Target: type II toxin-antitoxin system HigB family toxin from Verrucomicrobiota.

Target sequence (residues cited without a prefix): MRIITRKFLEAAKRTHAKARAPLDHWFRITRAAQWRDFNQTRKTFAHADQVTAKSGRIVTVFNITNDFRLITAIHYNRQEVFTMRFLTHAEYSKNTWIASL

Starting antibody Fv (chains prefixed H: and L:, each numbered sequentially): VH: EVKLLESGGGLVQPGGSQKLSCAASGFTLSAYAMSWVRQAPGKGLEWIGEILPGDGTANYTPSLKDKFIISRDNAKNTLYLQMSKVRSEDTALYYCARKRFGELDYWGQGTTLTVSS VL: DIVMTQAAFSNPVTLGTSASISCRSSKSLTDSNGITALYWYLQKPGQSPQLLIYQGSNRYSGVPDRFSSSGSGTDFTLRISRVEAEDVGVYYCAQQHGILRTFGGGTKLEIK

The predicted pose of the binder on its target:
């Protein structure tokens, strides 16, 4: 999968040092992956979740440790993963991010 | 407020067909993965399957795949469980449940299907 | 395909004491990010199941801190400190490691 953008992930790693190694791991696995649908994404990251945002956009949520959530949009036909938000678990649980996407 | 209301249970003869409904309110049903879970009298919980929010792909417990069809009607905000060739073992309380943040966080009260002996 | 194993009954407990409920999975529930796909549900008599613990050890919103879960890989324990009368019911462990969800057989908590 092509990841858009690495700059977003570098900013998240600077803000959250505990997420550095887990985000690097997620990046390496995702870059090498060729997911065709969400079921294949779940075979790679067993605990990924899929939610529809207020806009109608389908997002895929990855756990980055128990403390963080990486919100993405996956275009399976183009093999692209867009990094949308990087949230603490507390921010994720409030659901305000759903309305902004 | 989130609500899930199952209906369509009752008495069915062996070999028959039945369609259960789960009416959702307080959220858009098609935005979440939805599951059906059943519980036979005096028994534990058994996951039947799910329907995904995106393309509506349904996944089933492998041993139940040929018995059940999960579908939804987005205009009615309603989830369905179609069952065929029912047997006495299918007598159970049938729940629908919403998956949110990786978990079944809200369950309906269930509807009882009784297969006559 | 992942089998979740629980004893059907816990040892009866006295109100205000601690209880433990064990669960074992046939395969590891921990993904490559170190996240465990273990869930605990309580079904009180005559009620629908309610979520207690998600992703190994996280308490769901509104769950008292006297509930905790521990364990790794394949062996998990739900602990209930200071058991109250409202804790009576059947406790299910569950998993969704990947596509399929399975439940344990349930463990009934009994008060002396």
């Amino acid at each position: 999968m092509r990841i858009i953008t690495r700059k977003f992930l570098e900013a998240a790693k600077r803000t959250h040092a505990k997420a550095r190694a887990p985000l690097d791991h997620w990046f390496r696995i995702t870059r090498a992956a060729q997911w065709r649908d969400f079921n294949q994404t779940r075979k790679t990251f067993a605990h990924a979740d899929q939610v529809t945002a207020k806009s109608g956009r389908i997002v895929t949520v990855f756990n980055i440790t128990n403390d963080f959530r990486l919100i993405t949009a996956i275009h399976y036909n183009r093999q692209e993963v867009f990094t949308m938000r990087f949230l603490t678990h507390a921010e994720y649980s409030k659901n305000t991010w759903i309305a902004s996407l | 407020e989130v609500k899930l209301l199952e209906s369509g249970g009752g008495l069915v003869q062996p070999g028959g067909s039945q369609k259960l409904s789960c009416a959702a309110s307080g959220f858009t049903l098609s935005a979440y993965a939805m599951s059906w879970v059943r519980q036979a009298p005096g028994k534990g919980l058994e996951w039947i399957g799910e329907i995904l929010p995106g393309d509506g792909t349904a996944n089933y417990t492998p041993s139940l795949k040929d018995k059940f069809i999960i579908s939804r009607d987005n205009a009615k905000n309603t989830l369905y469980l179609q069952m065929s060739k029912v047997r006495s073992e299918d007598t159970a309380l049938y729940y629908c449940a919403r998956k949110r943040f990786g978990e079944l966080d809200y369950w309906g009260q269930g509807t009882t299907l009784t297969v006559s002996s | 395909d992942i089998v979740m194993t629980q004893a059907a009954f816990s040892n009866p407990v006295t109100l205000g004491t601690s209880a433990s409920i064990s669960c074992r999975s046939s395969k590891s529930l921990t993904d490559s990010n170190g996240i465990t796909a273990l869930y605990w549900y309580l079904q009180k008599p005559g009620q629908s199941p309610q979520l207690l613990i998600y992703q190994g050890s996280n308490r769901y919103s509104g769950v008292p801190d006297r509930f905790s879960s521990s364990g790794s890989g394949t062996d998990f324990t739900l602990r209930i400190s200071r058991v109250e009368a409202e804790d009576v019911g059947v406790y299910y462990c569950a998993q969704q490691h990947g596509i399929l969800r399975t439940f344990g057989g349930g463990t009934k908590l009994e008060i002396k």

All structures and binding outcomes below are computational predictions, and none has been measured.

## Step 1: L:I99T

Against the target, L:I99T is predicted to make a worse binder than the starting design, which remains the reference. In CDR-L3, L:I99 rests against N39 and K43, whereas threonine only grazes N39 and R42. A new hydrogen bond from L:S32 to the T44 backbone does not compensate. The position probably prefers a nonpolar side chain, which can lie along the aliphatic parts of these polar residues.

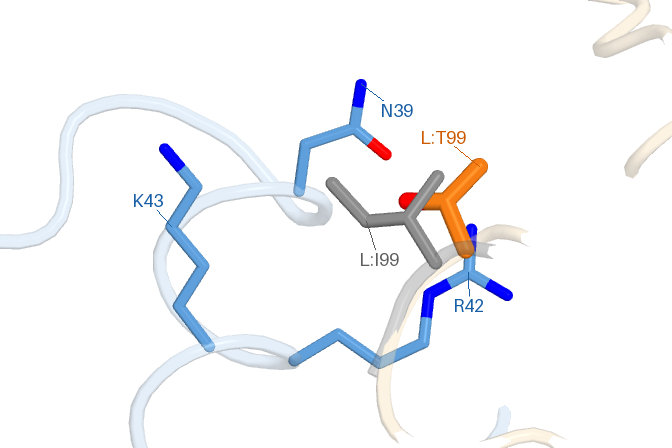
L:I99T beside N39, R42 and K43, with the old side chain gray, the new one orange and target residues blue. In every panel, a dashed line is a polar contact in that particular model; the text goes by what most predictions agree on, which may be fewer bonds.

## Step 2: H:F101Y

Variant H:F101Y has a predicted affinity similar to that of the reference and is not retained. In CDR-H3, phenylalanine contacts Y92 and N95 while its backbone hydrogen-bonds to D49. Tyrosine keeps Y92, loses the other interactions, and both contacts S93 and hydrogen-bonds to its backbone. CDR-L1 also gains contacts along T44 to A46. The gains and losses appear to cancel, suggesting that either aromatic ring serves here.

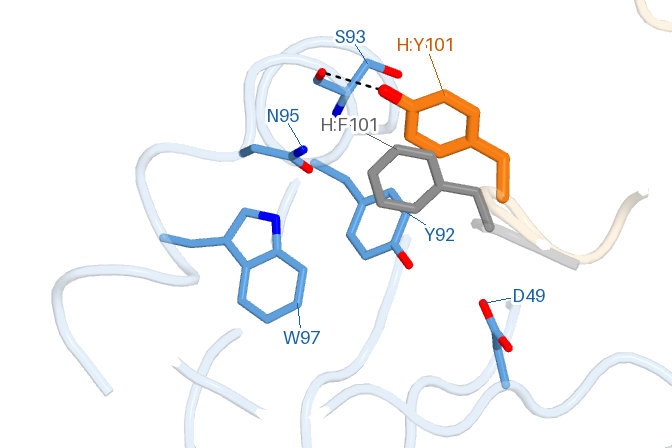
H:F101Y with target residues D49, Y92, S93 and N95.

## Step 3: L:S32K

With L:S32K applied, predicted binding is roughly maintained, and the reference stands. The CDR-L1 serine hydrogen-bonds to H25, and lysine does so through its backbone, leaving the charged side chain without an evident partner. H:K99 acquires a salt bridge with D49, but no net benefit follows.

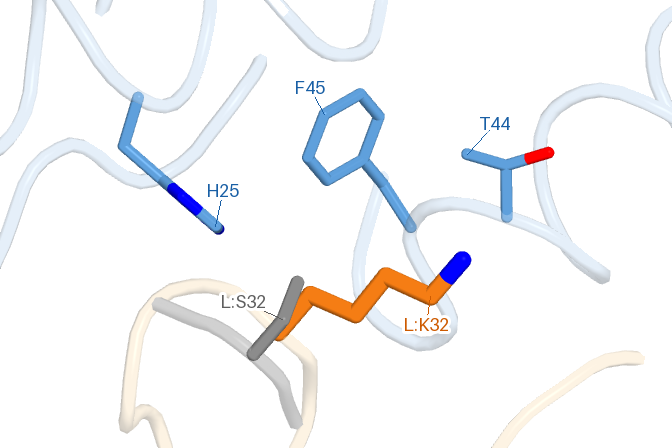
L:S32K with target residues H25, T44 and F45.

## Step 4: H:E50P, H:L52Q and L:S32N

Carrying H:E50P, H:L52Q and L:S32N, the binder is expected to interact far more weakly than the reference. No reliable bound arrangement emerges. In the reference, H:E50 forms a salt bridge with R42, H:L52 lies against F38, and L:S32 hydrogen-bonds to H25. Proline removes the acid and may distort CDR-H2, while glutamine offers a polar amide to an aromatic ring. Either could be damaging, but the mutations are not separated.

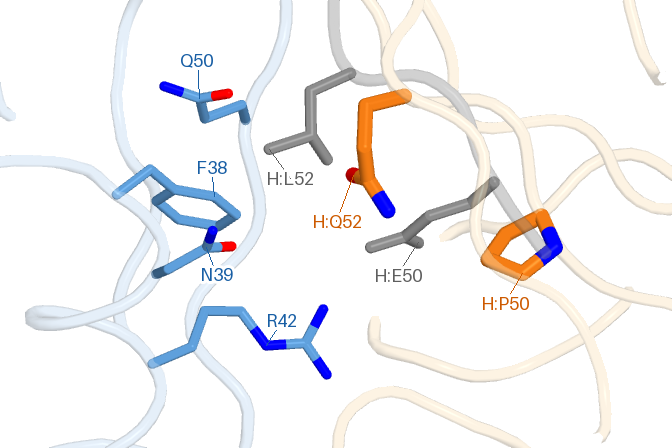
H:L52Q and H:E50P with target residues F38, N39, R42 and Q50.

## Step 5: L:Q55S

When introduced into this binder, L:Q55S severely impairs predicted binding. The CDR-L2 glutamine hydrogen-bonds to R69, and the serine variant cannot be placed on the target with any certainty. Serine may be too short to occupy this part of the interface, although the lost hydrogen bond alone hardly explains so large an effect.

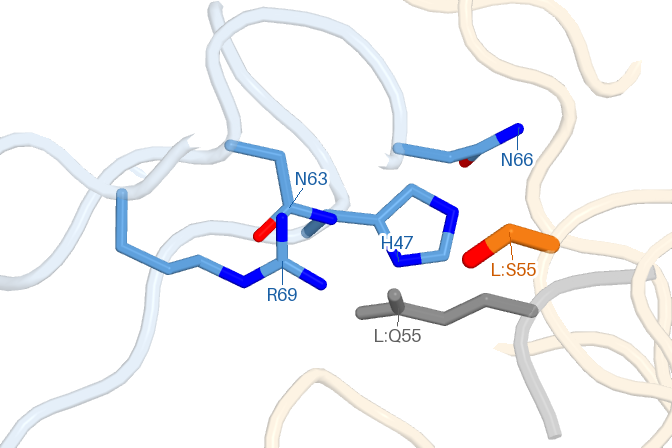
L:Q55S with target residues H47, N63, N66 and R69.

## Step 6: L:I35R

Against the target, L:I35R yields a much poorer binder in the prediction. L:I35 in CDR-L1 nestles among H47, N63, T65 and N66, with a backbone hydrogen bond to H47. The arginine variant has no well-defined binding mode. A long, charged side chain plausibly fits badly where a compact hydrophobic one sits closely against the target.

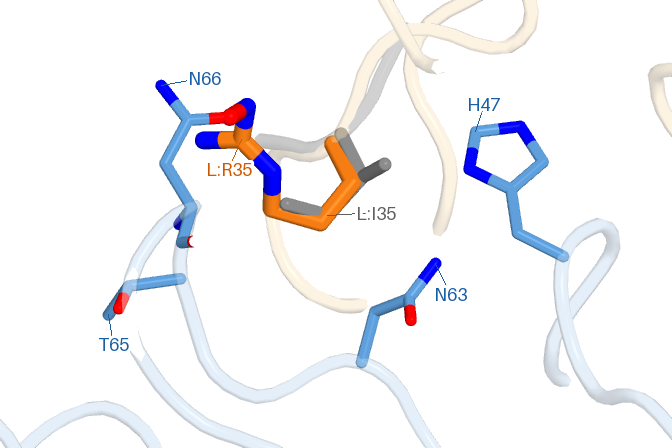
L:I35R with target residues H47, N63, T65 and N66.

## Step 7: L:A37M

Variant L:A37M has a higher predicted affinity and becomes the reference. Alanine at this CDR-L1 position touches H47 and makes a backbone hydrogen bond to it. Methionine gives up that bond but extends across both A46 and H47. Meanwhile, L:D31 gains contact with A46 and hydrogen bonds to the backbone of A46 and H47. The flexible, nonpolar side chain likely fills spare room and helps seat CDR-L1 on this target loop.

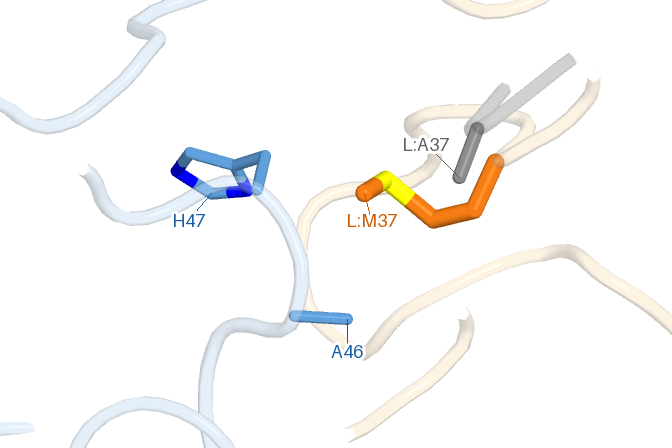
L:A37M with target residues A46 and H47.

## Step 8: H:N59D

With H:N59D applied, modelled binding falls sharply below that of the reference. H:N59 in CDR-H2 hydrogen-bonds to N39, and the aspartate variant finds no dependable position on the target. Aspartate has nearly the same shape, but it carries a charge and its side chain cannot donate a hydrogen bond. The neutral amide therefore seems to matter, even with the basic R42 nearby.

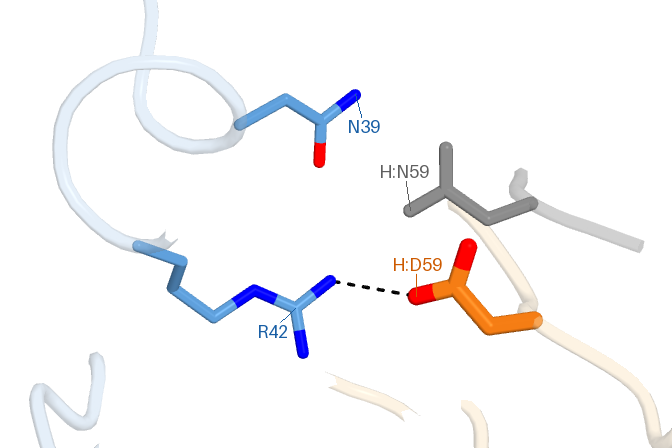
H:N59D with target residues N39 and R42.

## Step 9: H:S30N, L:I35Q and L:Y54F

Carrying H:S30N, L:I35Q and L:Y54F, the binder forms a weaker predicted interaction than the reference. H:N30 makes a backbone hydrogen bond to T52, which serine only brushed. L:Q35 hydrogen-bonds to H47, N63 and N66, but of isoleucine's packing against H47, N63 and T65, it keeps only N63. At framework position L:54, phenylalanine lacks the hydroxyl that bonded to H89.

Elsewhere, H:F101 gains a backbone hydrogen bond to D49, while L:D31 loses its bond to the H47 backbone. The new polar contacts may not repay the lost packing, though no single mutation can be blamed.

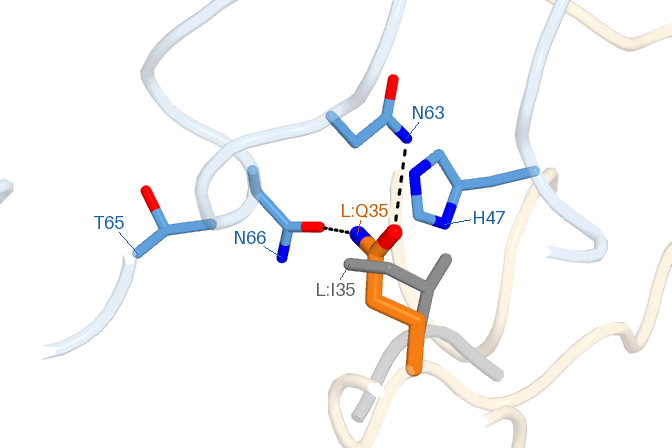
L:I35Q with target residues H47, N63, T65 and N66.

## Step 10: L:Q96F, L:G98W and L:I99E

Introduced together, L:Q96F, L:G98W and L:I99E greatly impair predicted binding, leaving no trustworthy model of the complex. In the reference, L:Q96 and L:G98 lie at the edge of contact with R42 and A46, and L:I99 rests on N39 and R42. The aromatic rings may crowd CDR-L3, and glutamate gives up the nonpolar surface at L:99. Their individual effects are unknown.

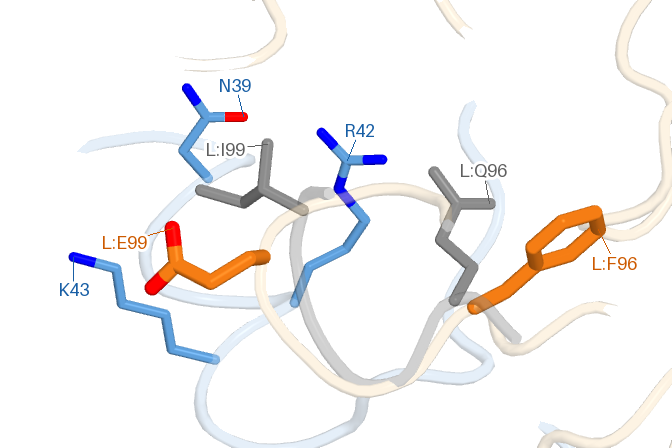
L:I99E and L:Q96F laid onto the reference's pose, with N39, R42 and K43.

## Step 11: H:A31V and L:I99V

Against the target, H:A31V with L:I99V makes for a better predicted binder, and both mutations join L:A37M in the reference. H:V31 in CDR-H1 preserves the main-chain hydrogen bond with T52, and L:V99 preserves the contacts with N39 and R42. The gains appear at other positions: the H:S30 backbone bonds to T52, H:Y32 bonds to N95, and H:P53 reaches V51.

The heavy chain may sit more snugly along the target strand, but credit cannot be divided between the mutations. Valine resembles threonine in size, so the contrast with step 1 is consistent with a nonpolar preference at L:99.

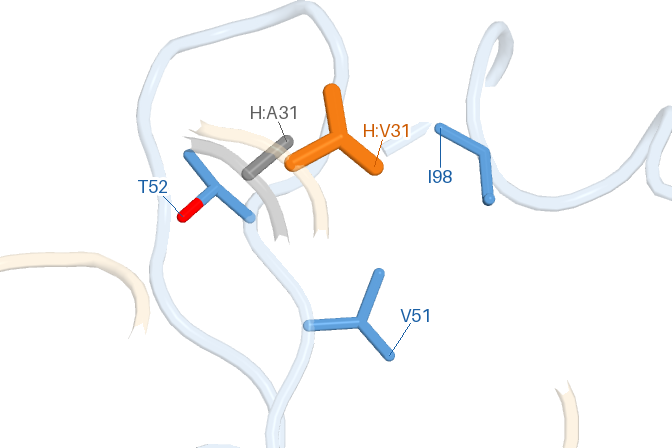
H:A31V with target residues V51, T52 and I98.

## Step 12: H:P53T, H:D55L and L:H97F

The variant combining H:P53T, H:D55L and L:H97F has a far lower predicted affinity than the reference, and its placement on the target is uncertain. H:P53 normally lies against Q50 and V51, L:H97 lies against A46, and H:D55 has no persistent partner on the target. Removing proline could loosen CDR-H2, and phenylalanine lacks histidine's polar nitrogens. The contacts do not identify the cause.

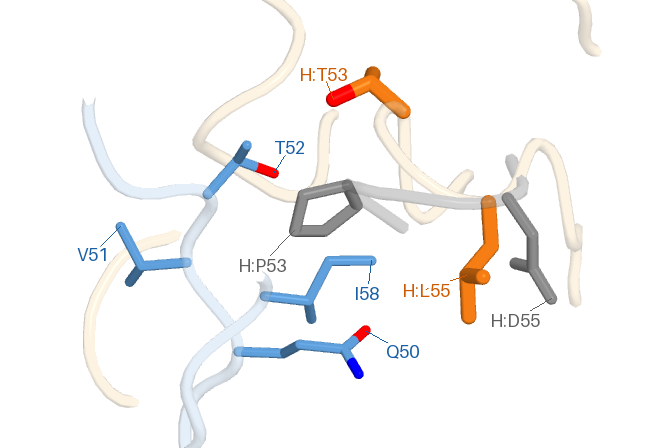
H:P53T and H:D55L laid onto the reference's pose, with Q50, V51, T52 and I58.

## Step 13: H:K99R and H:G102E

With H:K99R and H:G102E applied, binding is expected to be greatly reduced, and no convincing complex forms. H:K99 already lies near the like-charged R42, and arginine keeps that charge while adding bulk. H:G102 hydrogen-bonds to D49 through its backbone, so glutamate would bring one acid close to another and restrict the CDR-H3 turn. Repulsion or crowding at either position could be responsible.

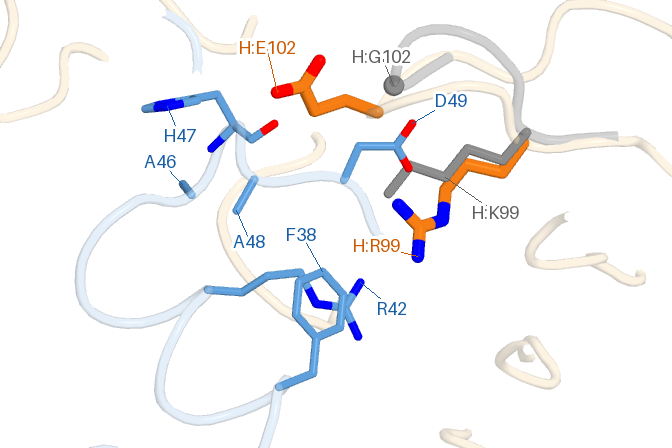
H:K99R and H:G102E laid onto the reference's pose, with R42, A46, H47 and D49.

## Step 14: H:V31P, L:D31L and L:Y54F

Carrying H:V31P, L:D31L and L:Y54F, the binder has a much weaker computed interaction than the reference and no reliable orientation. Proline may disturb the main-chain pairing of H:31 with T52. Leucine cannot reproduce the side-chain hydrogen bonding of L:D31 at the A46–H47 loop. L:Y54 only skims H89 in this reference, which makes it the least likely cause, although none is isolated.

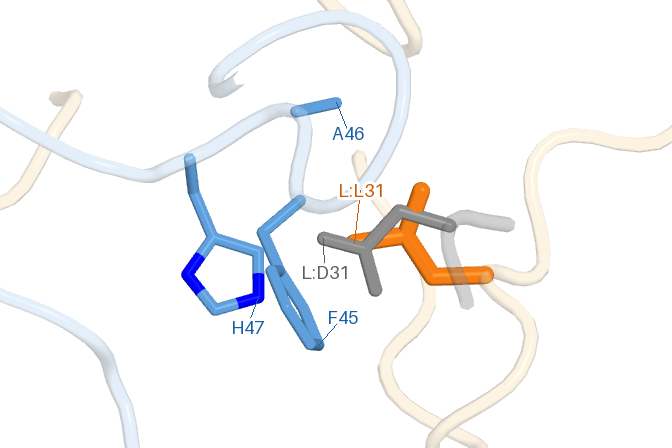
L:D31L with target residues F45, A46 and H47.

## Step 15: H:D55N and H:R100N

When introduced together, H:D55N and H:R100N strongly impair predicted binding, and the bound arrangement is unresolved. In the reference, H:D55 makes no lasting target contact, and H:R100 only brushes S93 and N95. These contacts do not explain the loss. The charged residues may instead help to shape CDR-H2 and CDR-H3.

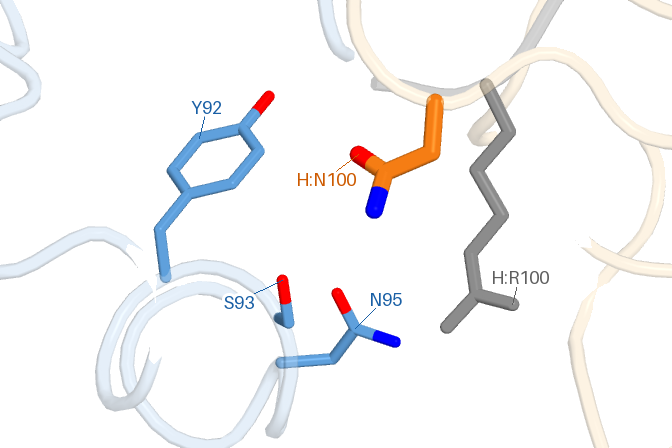
H:R100N with target residues Y92, S93 and N95.

## Step 16: L:D31E

Against the target, L:D31E is predicted to make a far worse binder. Glutamate retains aspartate's hydrogen bonds to A46 and H47 and adds contact with F45. However, neighboring L:S32 loses its bonds to H25 and the T44 backbone, and H:F101 loses contact with N95, while H:R100 gains a bond to the S93 backbone. The extra methylene probably displaces CDR-L1, showing how a conservative mutation can keep its own contacts yet disturb others.

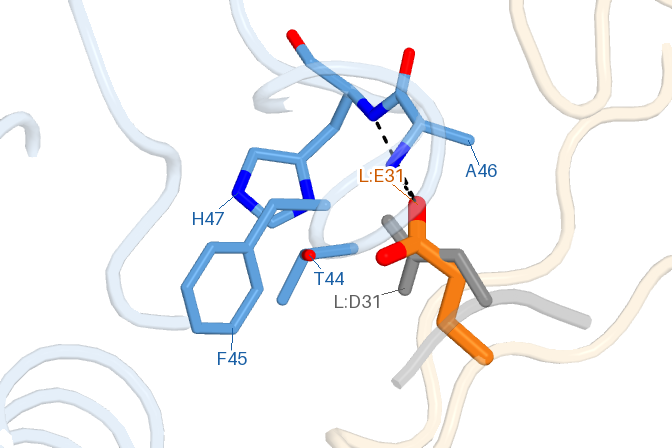
L:D31E with target residues T44, F45, A46 and H47.

## Step 17: H:L52I and L:D31A

The variant with H:L52I and L:D31A has a much lower modelled affinity than the reference and no credible binding mode. Isoleucine moves the branch point of the side chain that meets F38, and alanine removes the carboxylate facing A46 and H47. The result fits a need for aspartate at L:31, but a contribution from H:L52I cannot be excluded.

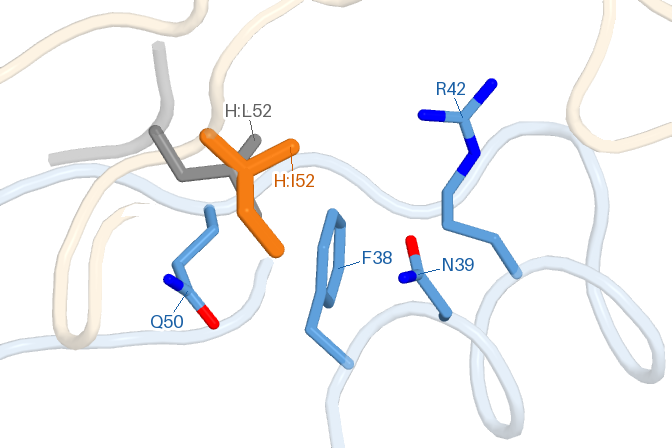
H:L52I with target residues F38, N39, R42 and Q50.

## Step 18: H:A33I, L:S32I and L:Q55H

With H:A33I, L:S32I and L:Q55H applied, predicted binding is enhanced, and all three enter the reference. H:A33 only grazed Q50, whereas isoleucine lightly touches F38, R42 and D49 as well. L:I32 keeps the backbone hydrogen bond to H25 and the contact with F45, and trades serine's bond to the T44 backbone for packing against I29. L:H55 loses the hydrogen bond that glutamine makes to N63 in the preceding reference, and only brushes N63 and N66.

Covering the hydrophobic I29 and F45 is a plausible source of the gain, though the mutations are not tested separately. Together with step 5, the result suggests that side-chain size at L:55 may matter more than any particular hydrogen bond.

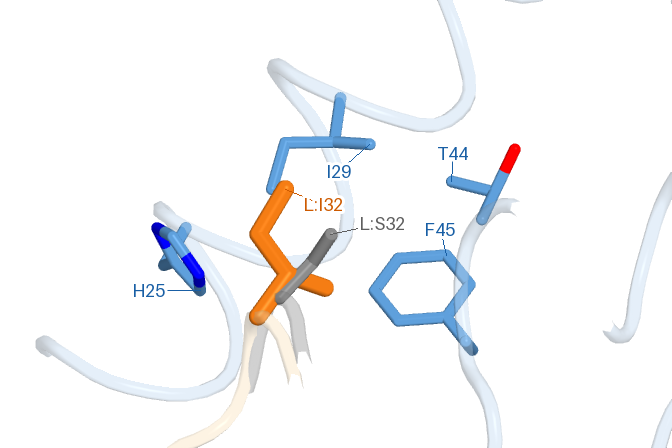
L:S32I with target residues H25, I29, T44 and F45.

## Resulting design and target preferences

The best design carries H:A31V, H:A33I, L:S32I, L:A37M, L:Q55H and L:I99V. It is predicted to bind far better than the starting design, through a well-defined interface.

Its sequence is: VH: EVKLLESGGGLVQPGGSQKLSCAASGFTLSVYIMSWVRQAPGKGLEWIGEILPGDGTANYTPSLKDKFIISRDNAKNTLYLQMSKVRSEDTALYYCARKRFGELDYWGQGTTLTVSS VL: DIVMTQAAFSNPVTLGTSASISCRSSKSLTDINGITMLYWYLQKPGQSPQLLIYHGSNRYSGVPDRFSSSGSGTDFTLRISRVEAEDVGVYYCAQQHGVLRTFGGGTKLEIK

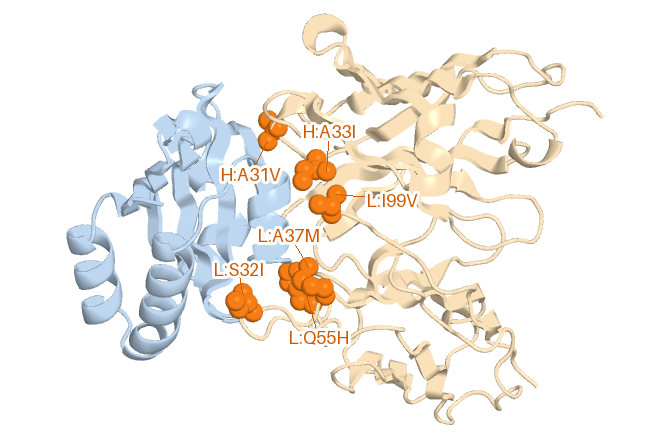
The whole final complex, with the target pale blue, the binder pale orange and side chains that differ from the start as orange spheres.

The predictions favor close nonpolar contact around the F45–H47 loop. This comes from methionine at L:37, the only improvement traced to a single mutation, and from isoleucines at L:32 and L:35, which also reach I29 and the N63–T65 strand, respectively. A short acid at L:31 supplies hydrogen bonds to the same loop.

At the F38–R42 helix, the favored design presents leucine at H:52 to F38, a neutral amide at H:59 to N39, an acid at H:50 to R42, and a compact nonpolar residue at L:99. The D49–T52 strand is met by backbone hydrogen bonds from H:S30, H:V31 and H:G102, and by the ring of H:P53. An aromatic residue at H:101 covers Y92, while H:Y32 and L:Y54 hydrogen-bond to N95 and H89.

The predictions disfavor glutamate at L:31, arginine at L:35, serine at L:55, threonine at L:99 and aspartate at H:59. Prolines at contact positions, bulky rings in CDR-L3 and an acid beside D49 are also suspect, although they appear only in combinations. Overall, the models favor modest additions of nonpolar bulk that leave the central hydrogen bonds in place.